# A nanobody at the helical face of a PucR domain

A tryptophan marks this site, set in a helix among leucines, a valine and an alanine, with charged residues nearby. The target is a PucR C-terminal helix-turn-helix domain-containing protein from Actinomycetes, and the binder is a nanobody. All structures and binding outcomes here are computational predictions, not measured results.

Target sequence: MAAQDERRDAQLLATLRAWLGSGFSVAQTAKALTVHVNTVGQRLARIEKLTARDLRLANTRLDLQLALHVWDILQVQTP

Starting nanobody: DVQLVESGGGLVQPGGSLRLSCAASESISSIFLMAWYRQGPGEQRELVAVILSSGTAKYADSVKGRFTISRDNAKNMVYLLMSNLRPEDTAVYYCNRTDLSPWGQGTQVTVSS

Modelled complex:
Amino acid sequence: MAAQDERRDAQLLATLRAWLGSGFSVAQTAKALTVHVNTVGQRLARIEKLTARDLRLANTRLDLQLALHVWDILQVQTP
Amino acid sequence: DVQLVESGGGLVQPGGSLRLSCAASESISSIFLMAWYRQGPGEQRELVAVILSSGTAKYADSVKGRFTISRDNAKNMVYLLMSNLRPEDTAVYYCNRTDLSPWGQGTQVTVSS
């Protein structure tokens, strides 16, 4: 359970990182991660569900960039 | 902006435990990441632990295995359970969503023999 949740969150965060870094391009994100665009869409929808926020809004995008920055300060946790 | 009030600090002997609380003035369910920081005497503020809205957490190496961060979105609370405390854990502890957000007063934790 914990290892599966960590892998799912790692995929969400990698997708978020690539999506923010590409200027909010699902197509470039899919290419960077070598996944289908539908997979990127599903992961971004999961982030919207977790936060109850609309990723199209600039305030939401900024908040997620700052959160990812803070998350990245700490070393990667291995199980 | 969300106001955050830290509490639960105090004087404790080495090896002891404390649970810190962070009360939010607004719902935290829309906040993707919550964090605990600390600032010891003469030190810069440092990140201690982070937790995502999913419940997944990370810790600074200096506290890994001794501290547990948790969040209760329904109660608008974030917690830091500290165990096996050491004198070097002495600090003012702060919760925040980012290091760019306004800081609260913090809560003092003093670990002394």
């Amino acid at each position: 359970m914990a290892a599966q949740d960590e892998r799912r969150d790692a995929q969400l965060l990698a997708t978020l990182r690539a999506w923010l870094g590409s200027g909010f391009s699902v197509a470039q994100t899919a290419k960077a991660l070598t996944v289908h665009v539908n997979t990127v869409g599903q992961r971004l929808a999961r982030i919207e569900k977790l936060t109850a926020r609309d990723l199209r809004l600039a305030n939401t995008r900024l908040d997620l960039q700052l959160a990812l920055h803070v998350w990245d300060i700490l070393q990667v946790q291995t199980p | 902006d969300v106001q955050l009030v830290e509490s639960g600090g105090g004087l404790v002997q080495p090896g002891g435990s404390l649970r810190l609380s962070c009360a939010a003035s607004e719902s935290i369910s829309s906040i993707f990441l919550m964090a605990w920081y600390r600032q010891g005497p003469g030190e810069q503020r440092e990140l201690v632990a982070v937790i995502l809205s999913s419940g997944t957490a990370k810790y600074a190496d200096s506290v890994k295995g001794r501290f547990t961060i948790s969040r209760d979105n329904a109660k608008n609370m974030v917690y830091l359970l500290m165990s096996n405390l050491r004198p070097e854990d002495t600090a003012v502890y702060y919760c925040n969503r980012t290091d760019l957000s306004p800081w609260g007063q913090g809560t003092q934790v003093t670990v002394s023999s």

Numbering is sequential along each chain, without an antibody scheme. Each round mutates the working design, the best nanobody so far, and is compared with it.

## Round 1

L52->G with S54->I is strongly disfavored by the calculation. In CDR2, L52 rests against the target's L13 and W71, and S54 hydrogen-bonds to target D9. The variant has no reliable pose, plausibly because glycine removes the hydrophobic contact and isoleucine the hydroxyl.

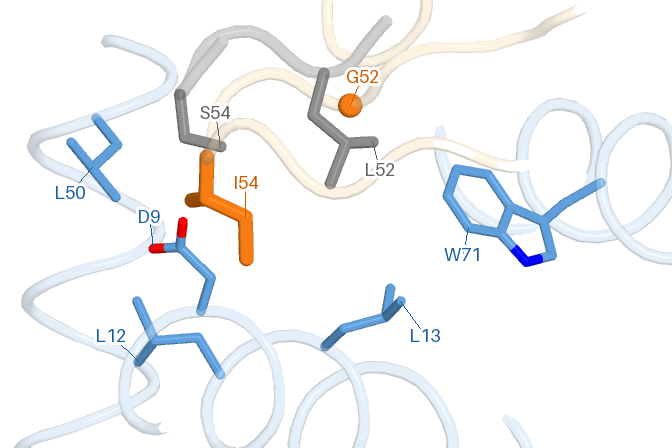
L52->G and S54->I near target D9, L13 and W71, with old side chains gray, new ones orange and target residues blue. Only one of the repeated predictions is pictured each time, with dashes for its possible hydrogen bonds; some don't hold up in repeat predictions, and the text doesn't count them.

## Round 2

S29->R with T56->S outperforms the start in silico and becomes the working design. In CDR1, R29 reaches target A52, while S30 gains a backbone hydrogen bond to target R53. S56 keeps threonine's hydrogen bond to target D9 without the methyl group. Either mutation could be responsible.

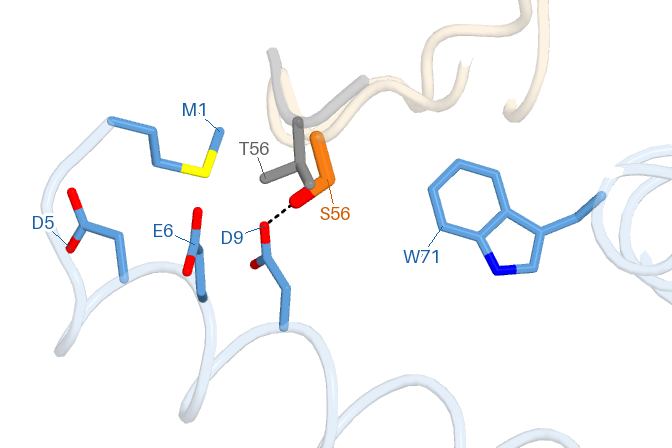
T56->S near target D9 and W71.

## Round 3

S56->I with K58->V is computed to be highly unfavorable, and no dependable pose emerges. S56 bonds to target D9, while K58 lies along target W71 and L74 and hydrogen-bonds to their backbone. Neither branched hydrocarbon side chain can donate such bonds.

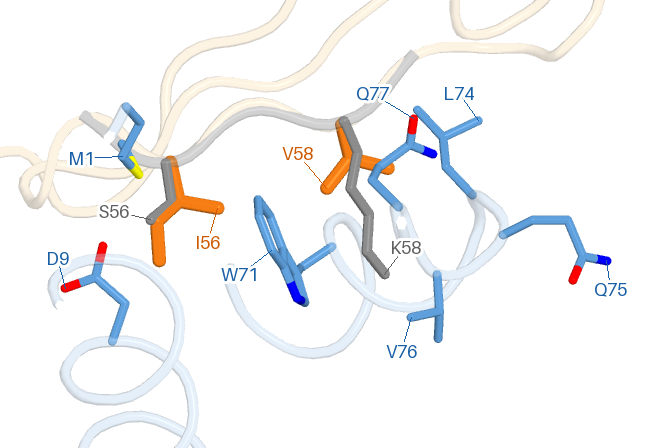
S56->I and K58->V, laid onto the earlier pose, near target D9, W71 and L74.

## Round 4

The calculation disfavors Y59->L with L100->W. Position 59 loses its backbone hydrogen bond to target Q77 and only grazes target L74. In CDR3, tryptophan meets target L66 just as leucine does, so the extra bulk finds no new partner.

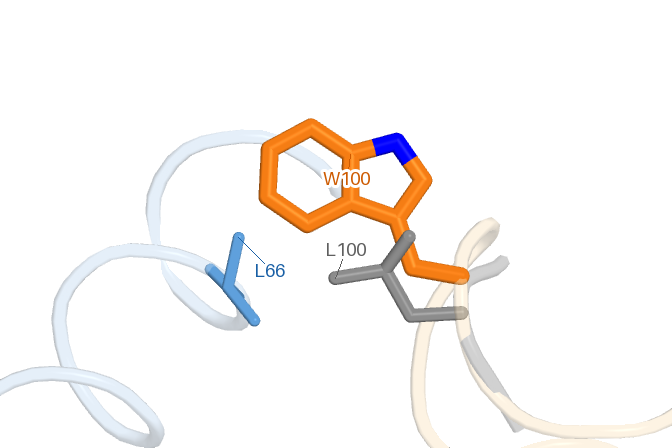
L100->W beside target L66.

## Round 5

S56->L with Y59->N underperforms in silico. L56 touches target W71, but both S54 and position 56 lose their hydrogen bonds to target D9, and N59 loses the one to target Q77. The added nonpolar contact seems a poor exchange.

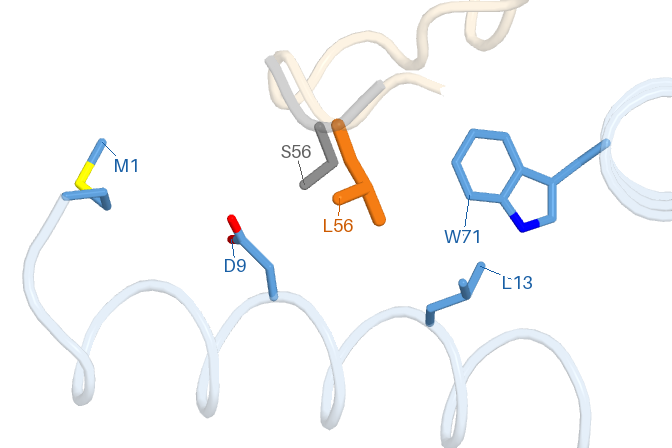
S56->L near target D9 and W71.

## Round 6

S30->F with L52->I is computed to be favorable, and both are carried forward. F30 preserves the backbone hydrogen bond to target R53 and extends its contact to target A52. I52 meets target L13 and W71 as leucine does. The ring's wider coverage may help, though it is not tested alone.

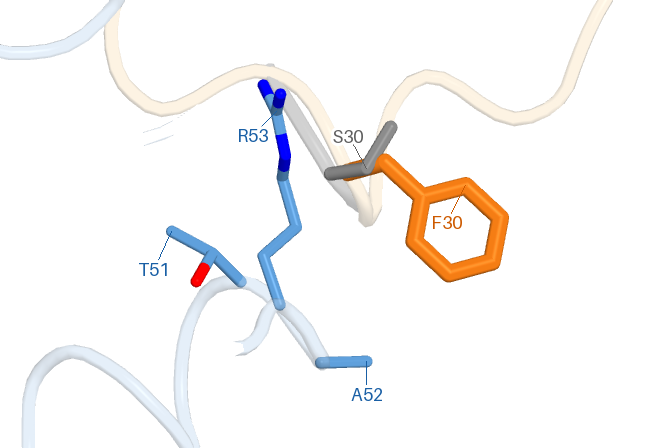
S30->F beside target A52 and R53.

## Round 7

F32->I with Y59->V underperforms by a wide margin in silico. F32, in CDR1, sits among the target's L13, L16, T51 and L64. Isoleucine gives up L13 and L16 for target D63 and A67, suggesting that it cannot span the same hydrophobic patch. V59 also loses the bond to target Q77.

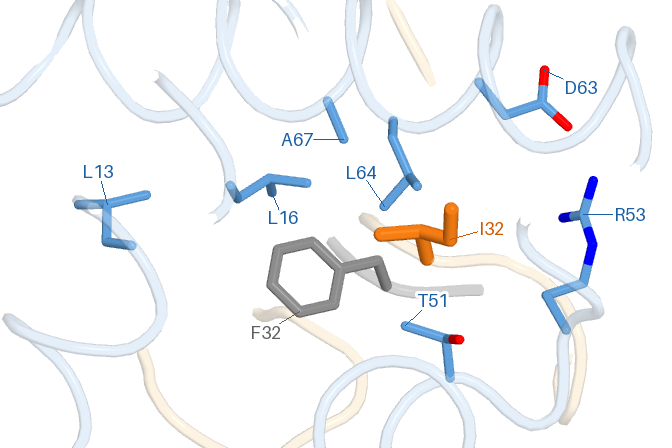
F32->I among target L13, L16, T51 and L64.

## Round 8

R97->K with S101->D is favored by the calculation, giving a new working design. R97 forms a salt bridge with target D63 but lies close to the like-charged target R53. Neither K97 nor D101 holds a steady target contact, yet binder D99 now hydrogen-bonds to target H69 and touches V70. The benefit may be indirect, through relieved repulsion or a resettled CDR3.

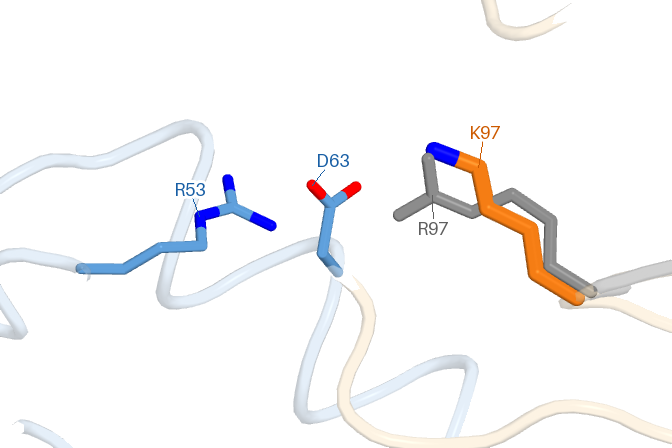
R97->K near target R53 and D63.

## Round 9

L33->G with S53->I is computed to be markedly unfavorable. L33 covers the target's A67, V70 and W71, whereas glycine only brushes A67. I53 adds target T51 to serine's contact with target L50, but binder F30 parts from target R53. Uncovering the hydrophobic helix face is a likely cost.

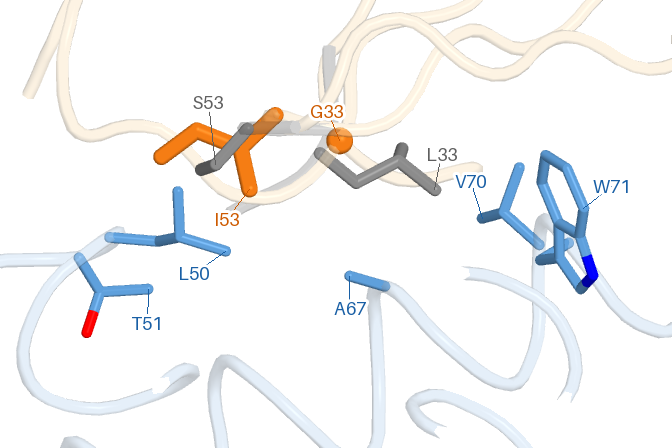
L33->G and S53->I near target L50, T51, A67, V70 and W71.

## Round 10

S54->G with D99->Y is disfavored by the calculation. Glycine gives up the hydrogen bond to target D9. Tyrosine spreads over target L66, H69 and V70 but lacks aspartate's bond to H69. Broader contact apparently fails to repay these polar losses, even though S56 gains a backbone bond to D9.

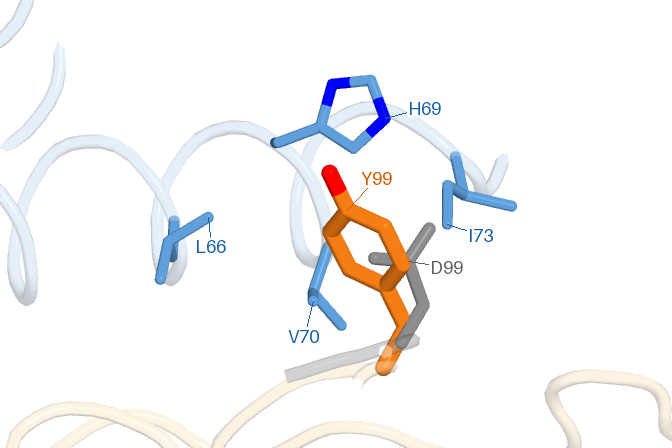
D99->Y beside target L66, H69 and V70.

## Round 11

In silico, R29->Y with V50->T underperforms. Position 29 only skims the target before and after. T50 still meets target W71, but brings a hydroxyl to a nonpolar spot, and binder D99 loses target H69 and V70. The local contacts leave the cause unclear.

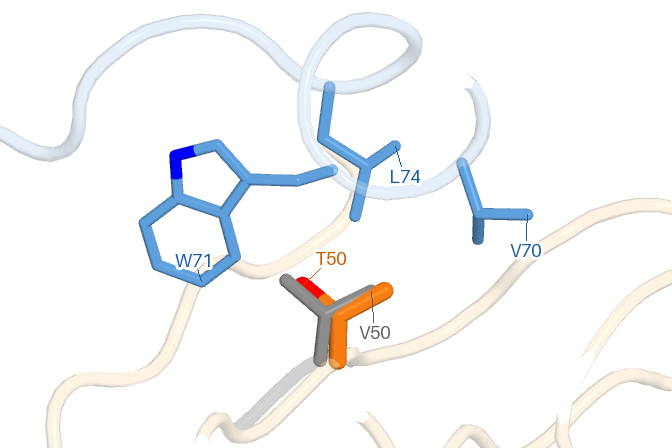
V50->T near target V70, W71 and L74.

## Round 12

The calculation strongly disfavors A57->I with K58->F and finds no trustworthy pose. A57 has only a glancing contact with target W71. K58 offers both a hydrocarbon stem for target W71 and L74 and an amine for the W71 backbone, a combination phenylalanine cannot supply.

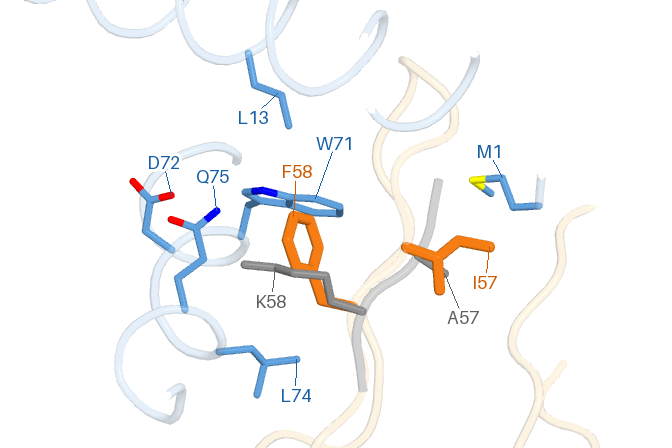
A57->I and K58->F, laid onto the earlier pose, near target W71 and L74.

## Round 13

F32->W with D99->T is computed to be very unfavorable. Tryptophan keeps target L13 and gains A67 but loses T51 and L64, suggesting that the larger ring fits differently. Threonine retains neither of aspartate's contacts with target H69 and V70.

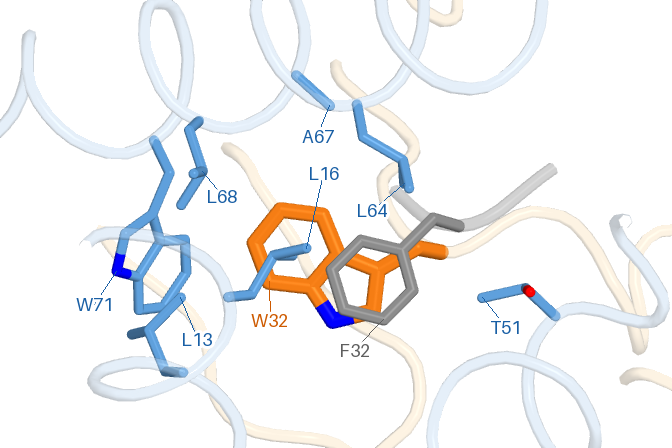
F32->W among target L13, T51, L64 and A67.

## Round 14

S54->E with S56->E underperforms heavily in silico. Both serines donate hydrogen bonds to target D9, and both glutamates instead put negative charge beside it. E54 gains a salt bridge with target R46, but repulsion probably outweighs it. Binder D99 also loses its contacts.

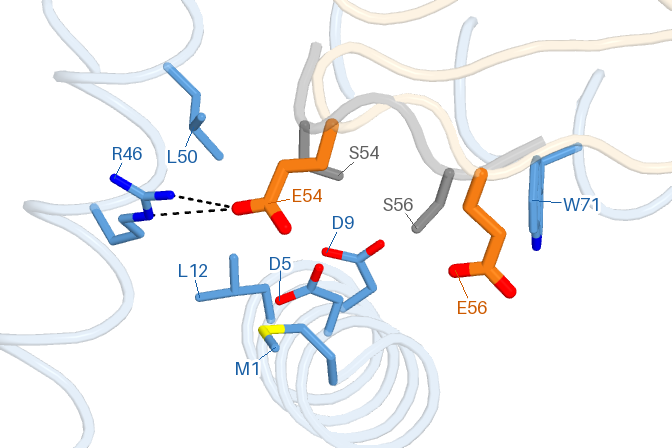
S54->E and S56->E near target D9 and R46.

## Round 15

F32->S with S56->P is sharply disfavored by the calculation, leaving no credible pose. Serine is probably too small and polar to replace the ring against target L13, T51 and L64. Proline cannot donate a hydrogen bond to target D9 and may distort CDR2.

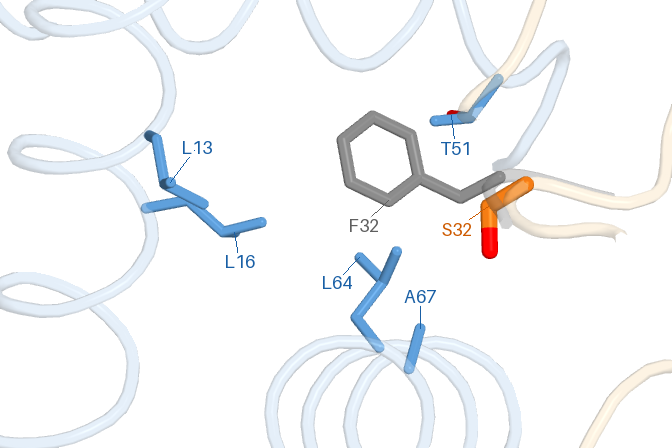
F32->S near target L13, T51 and L64.

## Round 16

S56->N with D99->A is computed to be strongly unfavorable. Asparagine keeps the hydrogen bond to target D9 but loses serine's close fit against target M1 and D9. Alanine loses target H69 and V70. Keeping the D9 bond is evidently not enough here.

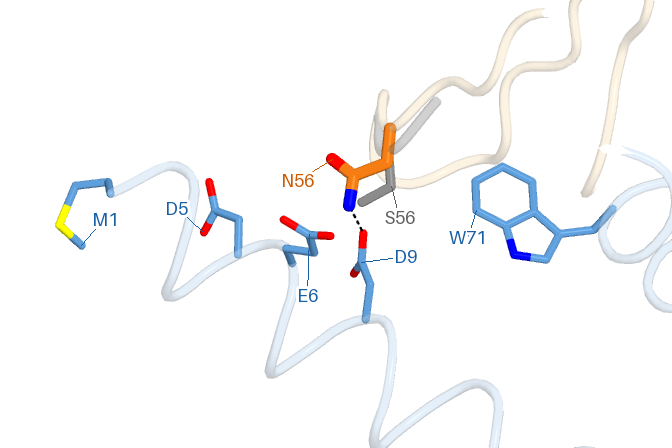
S56->N near target M1 and D9.

## What the target wants

The best design is the one from round 8, carrying S29->R, S30->F, L52->I, T56->S, R97->K and S101->D. It far outperforms the start in silico, with a confidently predicted interface.

Final nanobody: DVQLVESGGGLVQPGGSLRLSCAASESIRFIFLMAWYRQGPGEQRELVAVIISSGSAKYADSVKGRFTISRDNAKNMVYLLMSNLRPEDTAVYYCNKTDLDPWGQGTQVTVSS

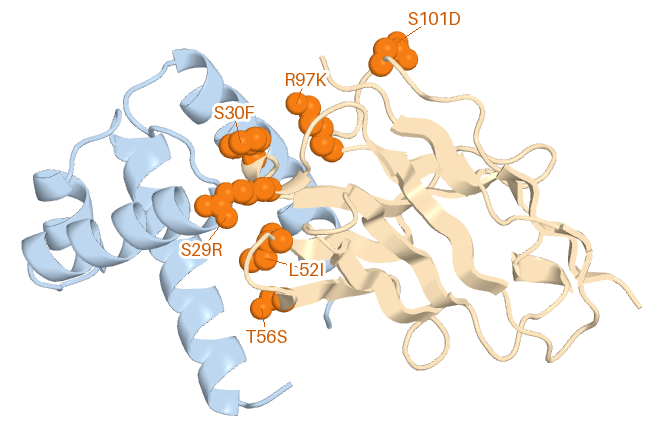
The final complex, with the target pale blue, the binder pale orange and side chains that differ from the start as orange spheres.

Because mutations come in pairs, preferences at single positions are inferences. The predictions favor a hydrophobic center: binder F32 against target L13, T51 and L64, L33 over target A67, V70 and W71, and isoleucine or leucine at 52 against target L13 and W71. Binder V50 and framework L47 extend this surface, and F30 covers the target's A52 and R53.

Around that center, they favor specific polar partners: small hydroxyl side chains at binder positions 54 and 56 for target D9, lysine at 58 for the target's W71 backbone, and aspartate at 99 for target H69. They disfavor designs that put acids beside D9, trade these polar groups for hydrophobic bulk, place glycine at 33 or 52, or substitute a smaller or larger side chain for phenylalanine at 32.